The target was UPF0336 protein CSA58_00145, with the sequence: MSVNQGFTGRVYPPDAVYEVGREKIREFAEAVAGAPSHGLNAGGRPDAVVHPVHIDPQAARDLGYPDVIAPPTFAVIIAQRSDARFITDPAAGIDFSRVLHGEQSFTHHRPIVAGDRLVATLHVDSVTVRAGSAMVVTRSEIATDSGEPVCTATSMLVVRGEDEQEASS

The starting minibinder had the sequence: SYREVLREYVEQLRDQFEAAARRFPSVLEIRIGLDDDDDDDDDDDDDDATLYIIFAFFIDSDEDFEELLQSEAFQRVVDALFGGPV

Here is the predicted structure of the unmutated complex.
Amino acid sequence: MSVNQGFTGRVYPPDAVYEVGREKIREFAEAVAGAPSHGLNAGGRPDAVVHPVHIDPQAARDLGYPDVIAPPTFAVIIAQRSDARFITDPAAGIDFSRVLHGEQSFTHHRPIVAGDRLVATLHVDSVTVRAGSAMVVTRSEIATDSGEPVCTATSMLVVRGEDEQEASS
Amino acid sequence: SYREVLREYVEQLRDQFEAAARRFPSVLEIRIGLDDDDDDDDDDDDDDATLYIIFAFFIDSDEDFEELLQSEAFQRVVDALFGGPV
């Protein structure tokens, strides 16, 4: 089964609302900061320090934010849920067990803030198949449920085809 | 400023990402970066800030590709770098 290039240009409407919570922000920030201790021995580096703006509402307000803000990569949670609508669609022809994440970018129009109610509109910007693999670019336009743009998350995924079965196409 | 938060985040994690990549022969680089082209221009209508994470792979064979995909160690690196499931 090969990835369906006909999905290029496909748009999925806004998904279910994601309510951004302080505790999830804290958990995410602590997980990223503690990656070396949690099984990633990245050259013996010590754990990073969680920036106070992610855990202390007063520290966030002192820096001009209305509540704790999410770490810059937090939107991957929302983007991954958004991408799942395409990746798990049977018509897309994607075997998720063969997906590698090649690139991820986040364009922040403003920080994600605790209390935000966010939805993602998914654009399948391209599906290109070559030599038994597909390159897929998706773009999630993340906005509040009232339409304020917050973050554009763009993923480039590599989907490896089944090599020994390319003759079956 | 938020751009300063982004810069600190990138700086704290860059070496961790680079060191994590060295654990896997099929991964040449895991790079985290920030778009810093706004420093020189006074274009304050546009508050956008862009953070990138790029994985560079060198995979010679289907067997190497599948080995990487099935690696629990690699999945743990990806999860840790993104703070959870990817």

All structures and outcomes described here came from computational prediction rather than measurement.

In the first round, with D15Q, I53L and L69Y in place, predicted binding fell sharply, and the starting sequence remained the working design. Binder Leu69 had rested against target Arg98, Val99 and Leu100, whereas tyrosine found no stable partner. Binder Leu53 kept the backbone hydrogen bond to target Gln104 and added packing against Gln104 and Phe106, while position 15 lost only a glancing contact. The binder's first helix also lost packing against target Val32, Pro36 and Ala48. The tyrosine ring may have fitted poorly, but its effect was not isolated.

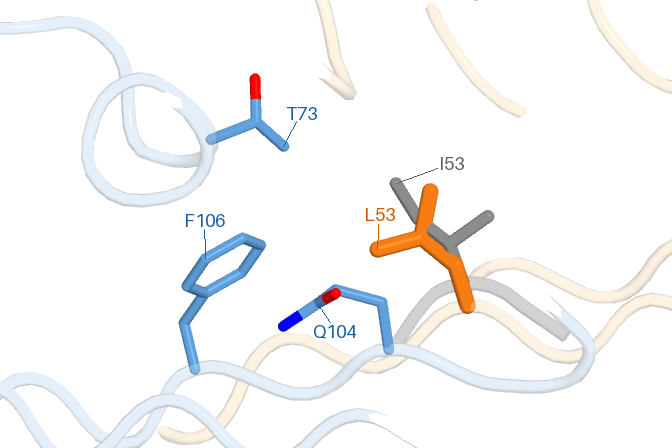
I53L with target Thr73, Gln104 and Phe106, showing the old side chain in gray, the new one in orange and target residues in blue. Here and below, any dashes link polar atoms that lie close in one sampled model; a bond that most other predictions lack is treated as absent in the text.

In the second round, the prediction for V5H, Y9F and L13Q was a gain in binding. All three lay in the binder's first helix. Position 5 exchanged target Val53 for His51 as its packing partner. Binder Phe9, lacking the tyrosine hydroxyl, lost the hydrogen bond to target Thr73 and the contact with Pro71 but stayed against Val32, Pro72 and Thr73. Binder Gln13 only grazed target Val32, while binder Leu6 gained contact with target His108. The helix may have settled more favorably, although no single replacement could be credited. All three were carried forward.

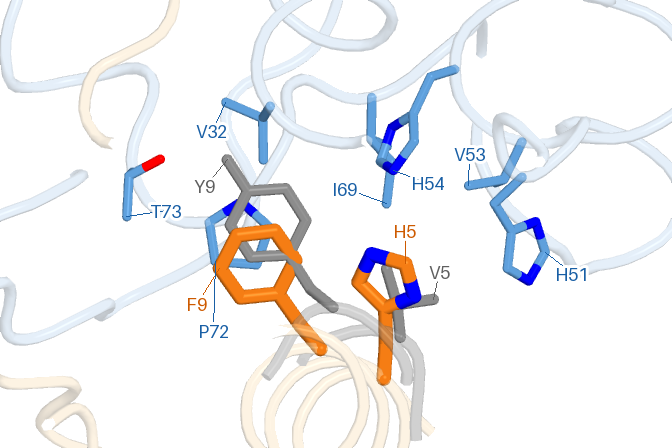
Y9F and V5H with target Val32, His51, Val53, Pro72 and Thr73.

Carrying A20I, F65E and D79A, the binder of the third round was predicted to bind less well than the working design and was set aside. Phe65, in its second helix, had lain against target Arg98, Leu100 and Arg160; glutamate offered only a salt bridge to Arg160. Binder Phe57 and Leu69 also lost contact with target Leu100, while positions 20 and 79 made little or no contact. Lost nonpolar packing around target Leu100 plausibly outweighed the new charge pair.

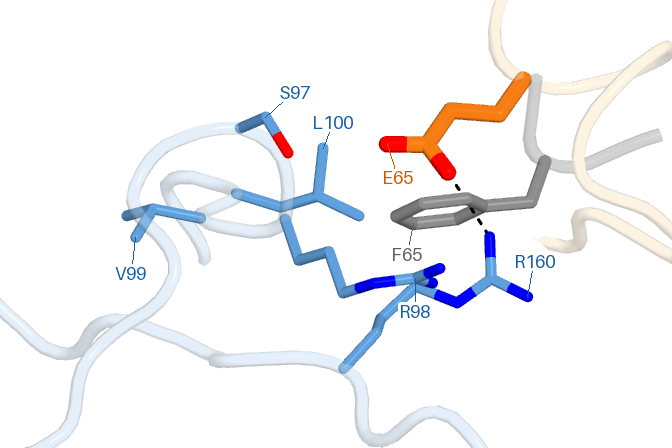
F65E with target Arg98, Val99, Leu100 and Arg160.

With L6V in place in the fourth round, modelled binding stayed level, and leucine was retained. The shorter valine still met target Pro72 but no longer reached His108. Elsewhere, binder His5 gained a hydrogen bond to target His54, and binder Leu51 met target Thr73, possibly compensating.

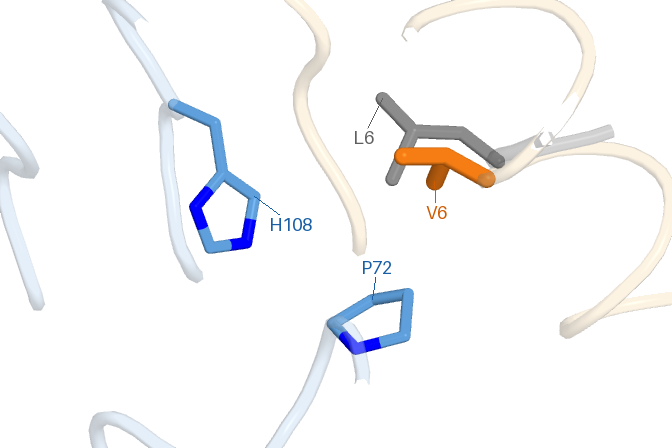
L6V with target Pro72 and His108.

The computed outcome for A80Q, in the fifth round, was essentially no change, and it was not adopted. This alanine in the binder's third helix only brushed target Ala31 and Val32, and the longer, polar glutamine merely brushed Ala31.

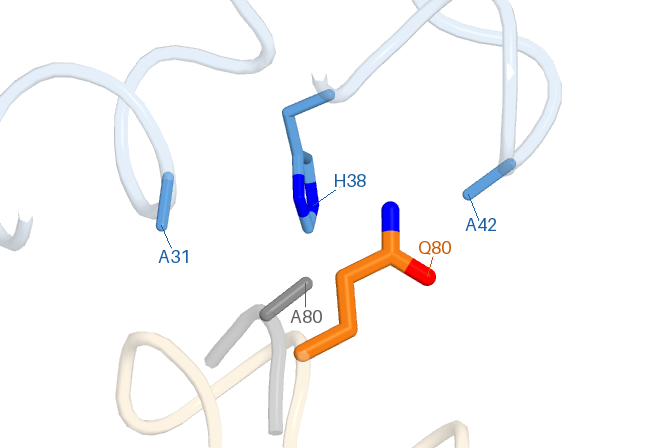
A80Q with target Ala31, His38 and Ala42.

Carrying L51H in the sixth round, the binder was severely impaired in predicted binding, so leucine stayed. Position 51 lay in the binder's second strand, its backbone hydrogen-bonded to target Phe106. Histidine preserved that pairing and added contact with target Pro72, Phe106 and His108, but the binder shifted on the target. Binder Phe55, Leu69 and Phe82 lost their packing against target Gly102, Leu100 and Gln104, respectively. A rigid, polar ring apparently could not be accommodated here without disturbing distant contacts.

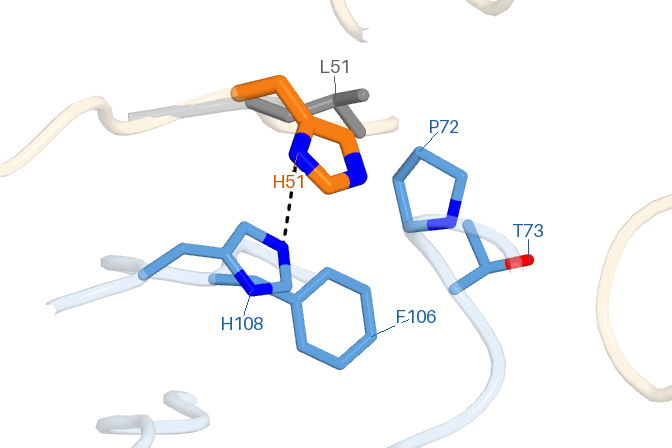
L51H with target Pro72, Thr73, Phe106 and His108.

In the seventh round, with D48S in place, expected binding held steady, and the working design was kept. Binder Asp48, in the loop before the second strand, had contacted target Thr107, His108 and His109 and formed a hydrogen bond to His109. Serine retained only packing against His109, suggesting that the other interactions contributed little overall.

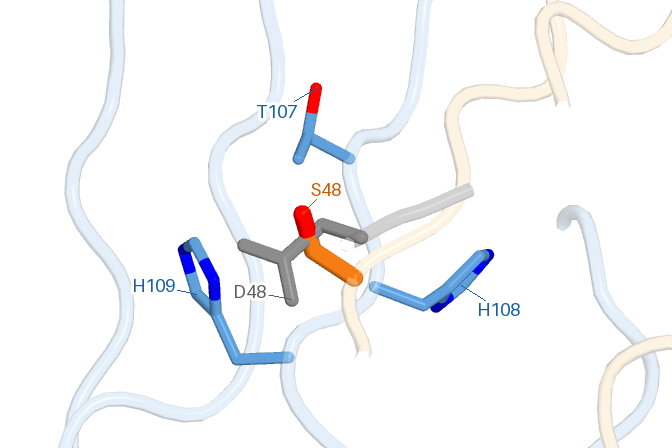
D48S with target Thr107, His108 and His109.

The prediction for Q12R, A49V and Y52R in the eighth round was no appreciable change, and none was kept. Binder Arg52 preserved the tyrosine's contact with target Ser105 and added packing and a salt bridge with Glu103. Binder Val49 maintained backbone pairing with target His108, although binder Leu6 lost touch with that residue, and binder Arg12 had no lasting partner. Surface salt bridges often yield little because both charges must shed water, which may have applied here.

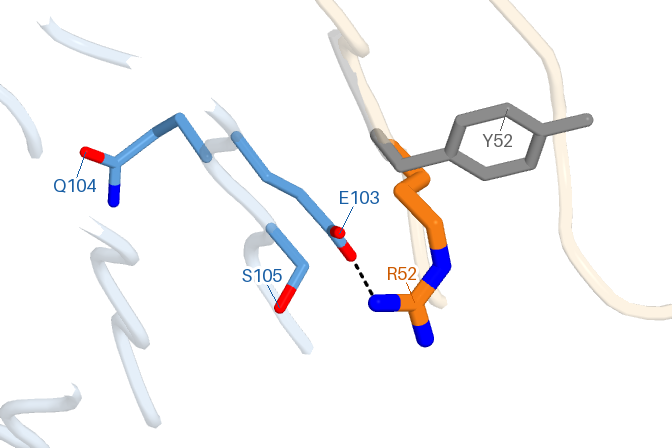
Y52R with target Glu103, Gln104 and Ser105.

Carrying Q12R, Q70A and V78H, the ninth-round binder was about equal to the working design in predicted binding and did not replace it. His78, in its third helix, formed a new hydrogen bond to target His101. Position 12 traded a faint contact with target Arg45 for one with His51, and position 70 remained unengaged. In this combination, the added hydrogen bond brought no evident benefit.

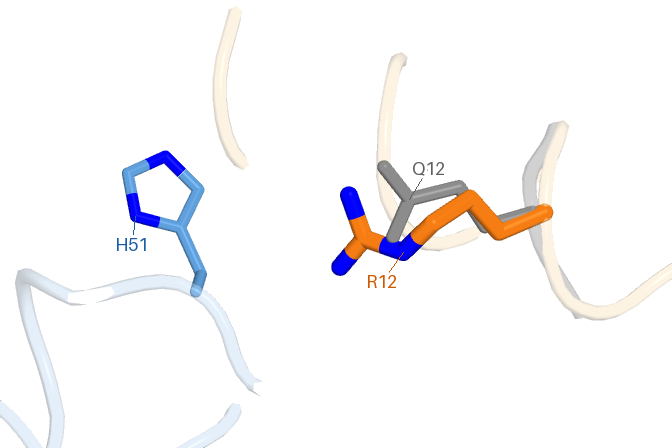
Q12R with target His51.

With L6V, I54V and Q70A in place in the tenth round, computed binding stayed level, and the working design stood. Binder Val6 again kept target Pro72 and lost His108, binder Val54 lay against target Glu103 as isoleucine had, and position 70 had no steady partner. Slightly smaller aliphatic side chains thus seemed tolerable at positions 6 and 54.

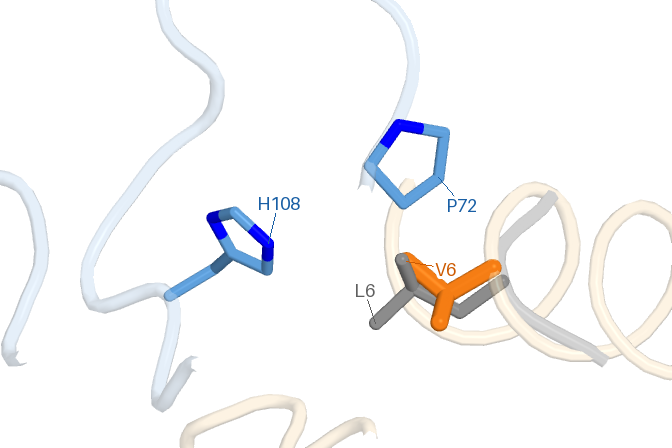
L6V beside target Pro72 and His108.

In the eleventh round, the prediction for E66I was a loss of binding, and glutamate was retained. Both side chains, on the binder's second helix, made only marginal contact with target Arg98, so the contacts did not explain the result. Binder Glu66 had formed a salt bridge with that arginine in the starting model, however, and removing its charge may have cost some electrostatic attraction.

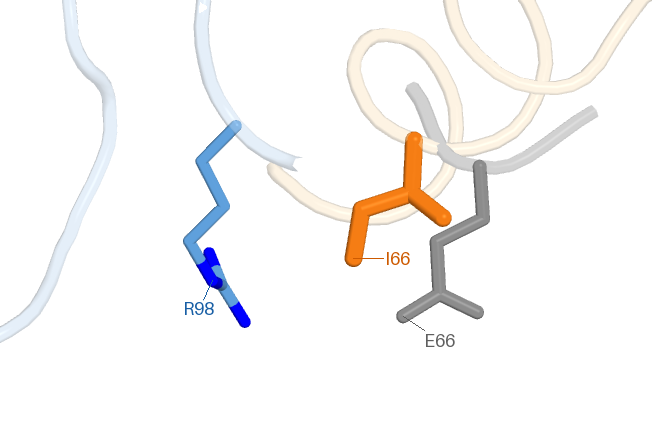
E66I with target Arg98.

Carrying A49V alone in the twelfth round, the binder was effectively unchanged in modelled binding, and alanine stayed. The hydrogen bond to target His108 ran between backbones and survived the larger side chain. Binder Leu6 lost its contact with target His108, while binder His5 gained a hydrogen bond to target His54.

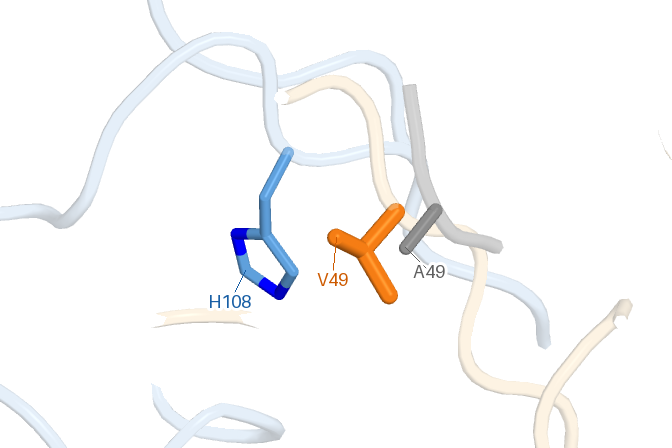
A49V with target His108.

With P85Q in place in the thirteenth round, predicted binding remained about the same, and the replacement was dropped. Proline in the binder's terminal loop had made no persistent contact, whereas glutamine lay against target Ile77. A contact so near the chain's end may have been too mobile to matter.

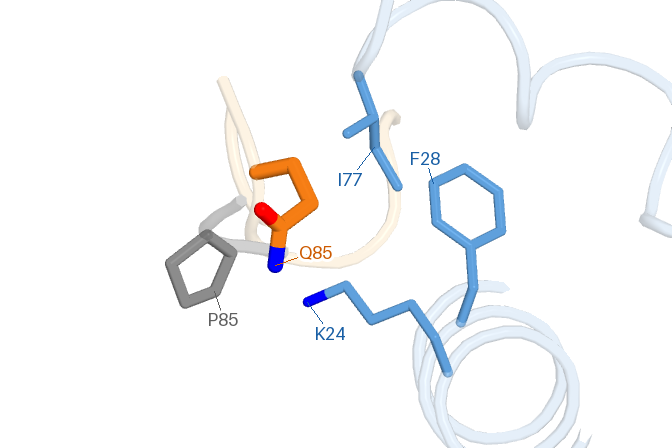
P85Q with target Lys24, Phe28 and Ile77.

The computed outcome for F57Y in the fourteenth round was a gain in binding, and it entered the working design. The ring, in the binder's second strand, stayed against target Leu100, while the added hydroxyl allowed a hydrogen bond to the backbone of His101. Binder Phe55 also gained packing against target His101, and binder Leu68 against target Leu100. Tyrosine probably helped by satisfying a backbone polar group without sacrificing nonpolar contact.

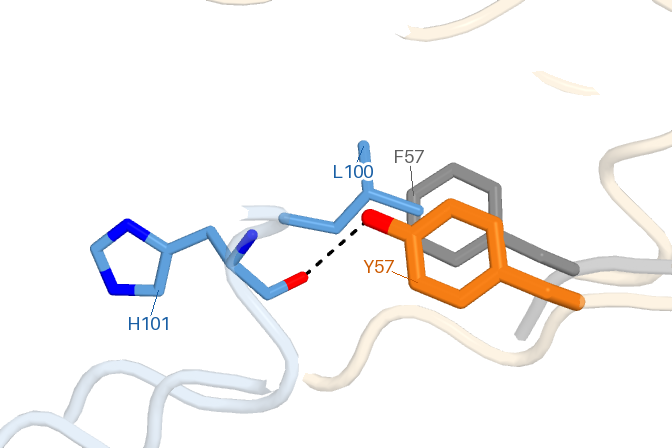
F57Y with target Leu100 and His101.

Carrying Q13E, I53L and F82M in the fifteenth round, the binder was predicted to bind more weakly than the new working design and was discarded. Position 13 exchanged a hydrogen bond to the backbone of target Val32 for a salt bridge with Arg45. Binder Leu53 kept its backbone pairing. Binder Met82 preserved contact with target Val76 and Gln104, adding packing against His101 and a backbone hydrogen bond to Gln80, while binder Val86 lost target Ile77. These exchanges did not clearly explain the decline. I53L had now appeared in two unfavorable combinations, but never alone.

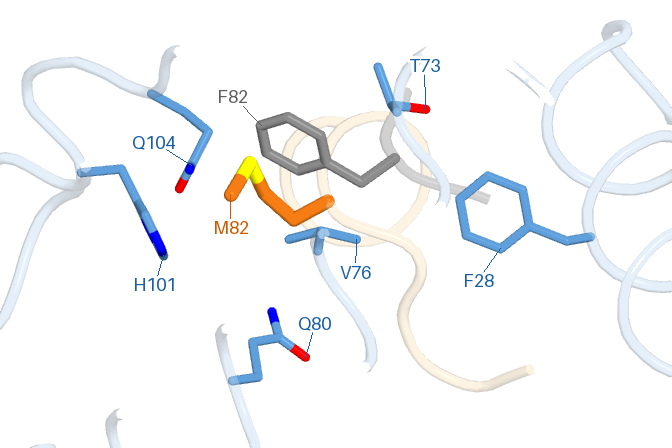
F82M with target Val76, Gln80, His101 and Gln104.

With F55S in place in the sixteenth round, predicted binding fell steeply, and phenylalanine was retained. Serine maintained the strand's backbone hydrogen bond to target Gly102 but lost the packing against His101 and Gly102. Binder Glu66 also lost its salt bridge to target Arg98, and binder Leu69 came away from target Arg98 and Leu100. The large ring therefore seemed both to cover the target strand and to support the binder's second helix.

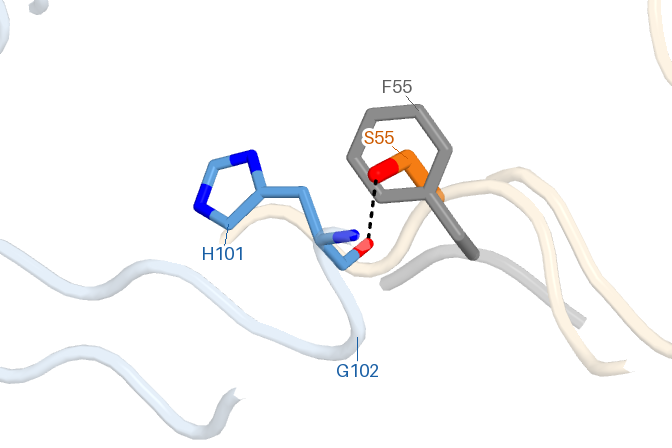
F55S with target His101 and Gly102.

The best design carried V5H, Y9F, L13Q and F57Y and was predicted to bind far better than the starting one. Its sequence was: SYREHLREFVEQQRDQFEAAARRFPSVLEIRIGLDDDDDDDDDDDDDDATLYIIFAYFIDSDEDFEELLQSEAFQRVVDALFGGPV

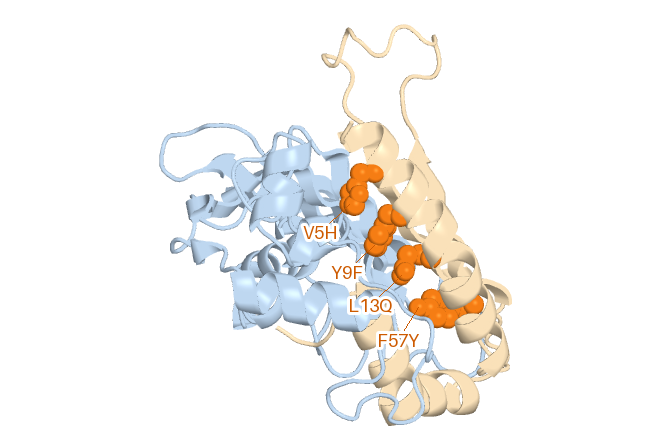
The final complex, with the target in pale blue, the binder in pale orange and side chains that differ from the start as orange spheres.

Taken together, the predictions favored a binder strand paired with the target's, joining the backbones of binder positions 49, 51, 53 and 55 to target His108, Phe106, Gln104 and Gly102. Side chains mattered even when that pairing survived: leucine was preferred to histidine at 51, and phenylalanine to serine at 55. Around target Leu100, the favored binder supplied Tyr57, with its hydrogen bond to the target backbone, and nonpolar Phe65, Leu68 and Leu69, flanked by acidic Asp62 and Glu66 facing target Arg160 and Arg98. On the first helix, the predictions favored His5, Phe9 and Gln13 as a set, near target His51, Pro72 and Val32, with leucine or valine at 6.

The predictions argued against a polar ring at binder position 51, a small polar residue at 55 and a nonpolar substitute for the acid at 66. Less certainly, since they were tested only in combinations, they disfavored glutamate at 65, tyrosine at 69 and leucine at 53. Added contacts at 52, 78 and 85 brought no evident predicted gain, whereas every large predicted loss was accompanied by the loss of packing between binder position 69 and target Leu100.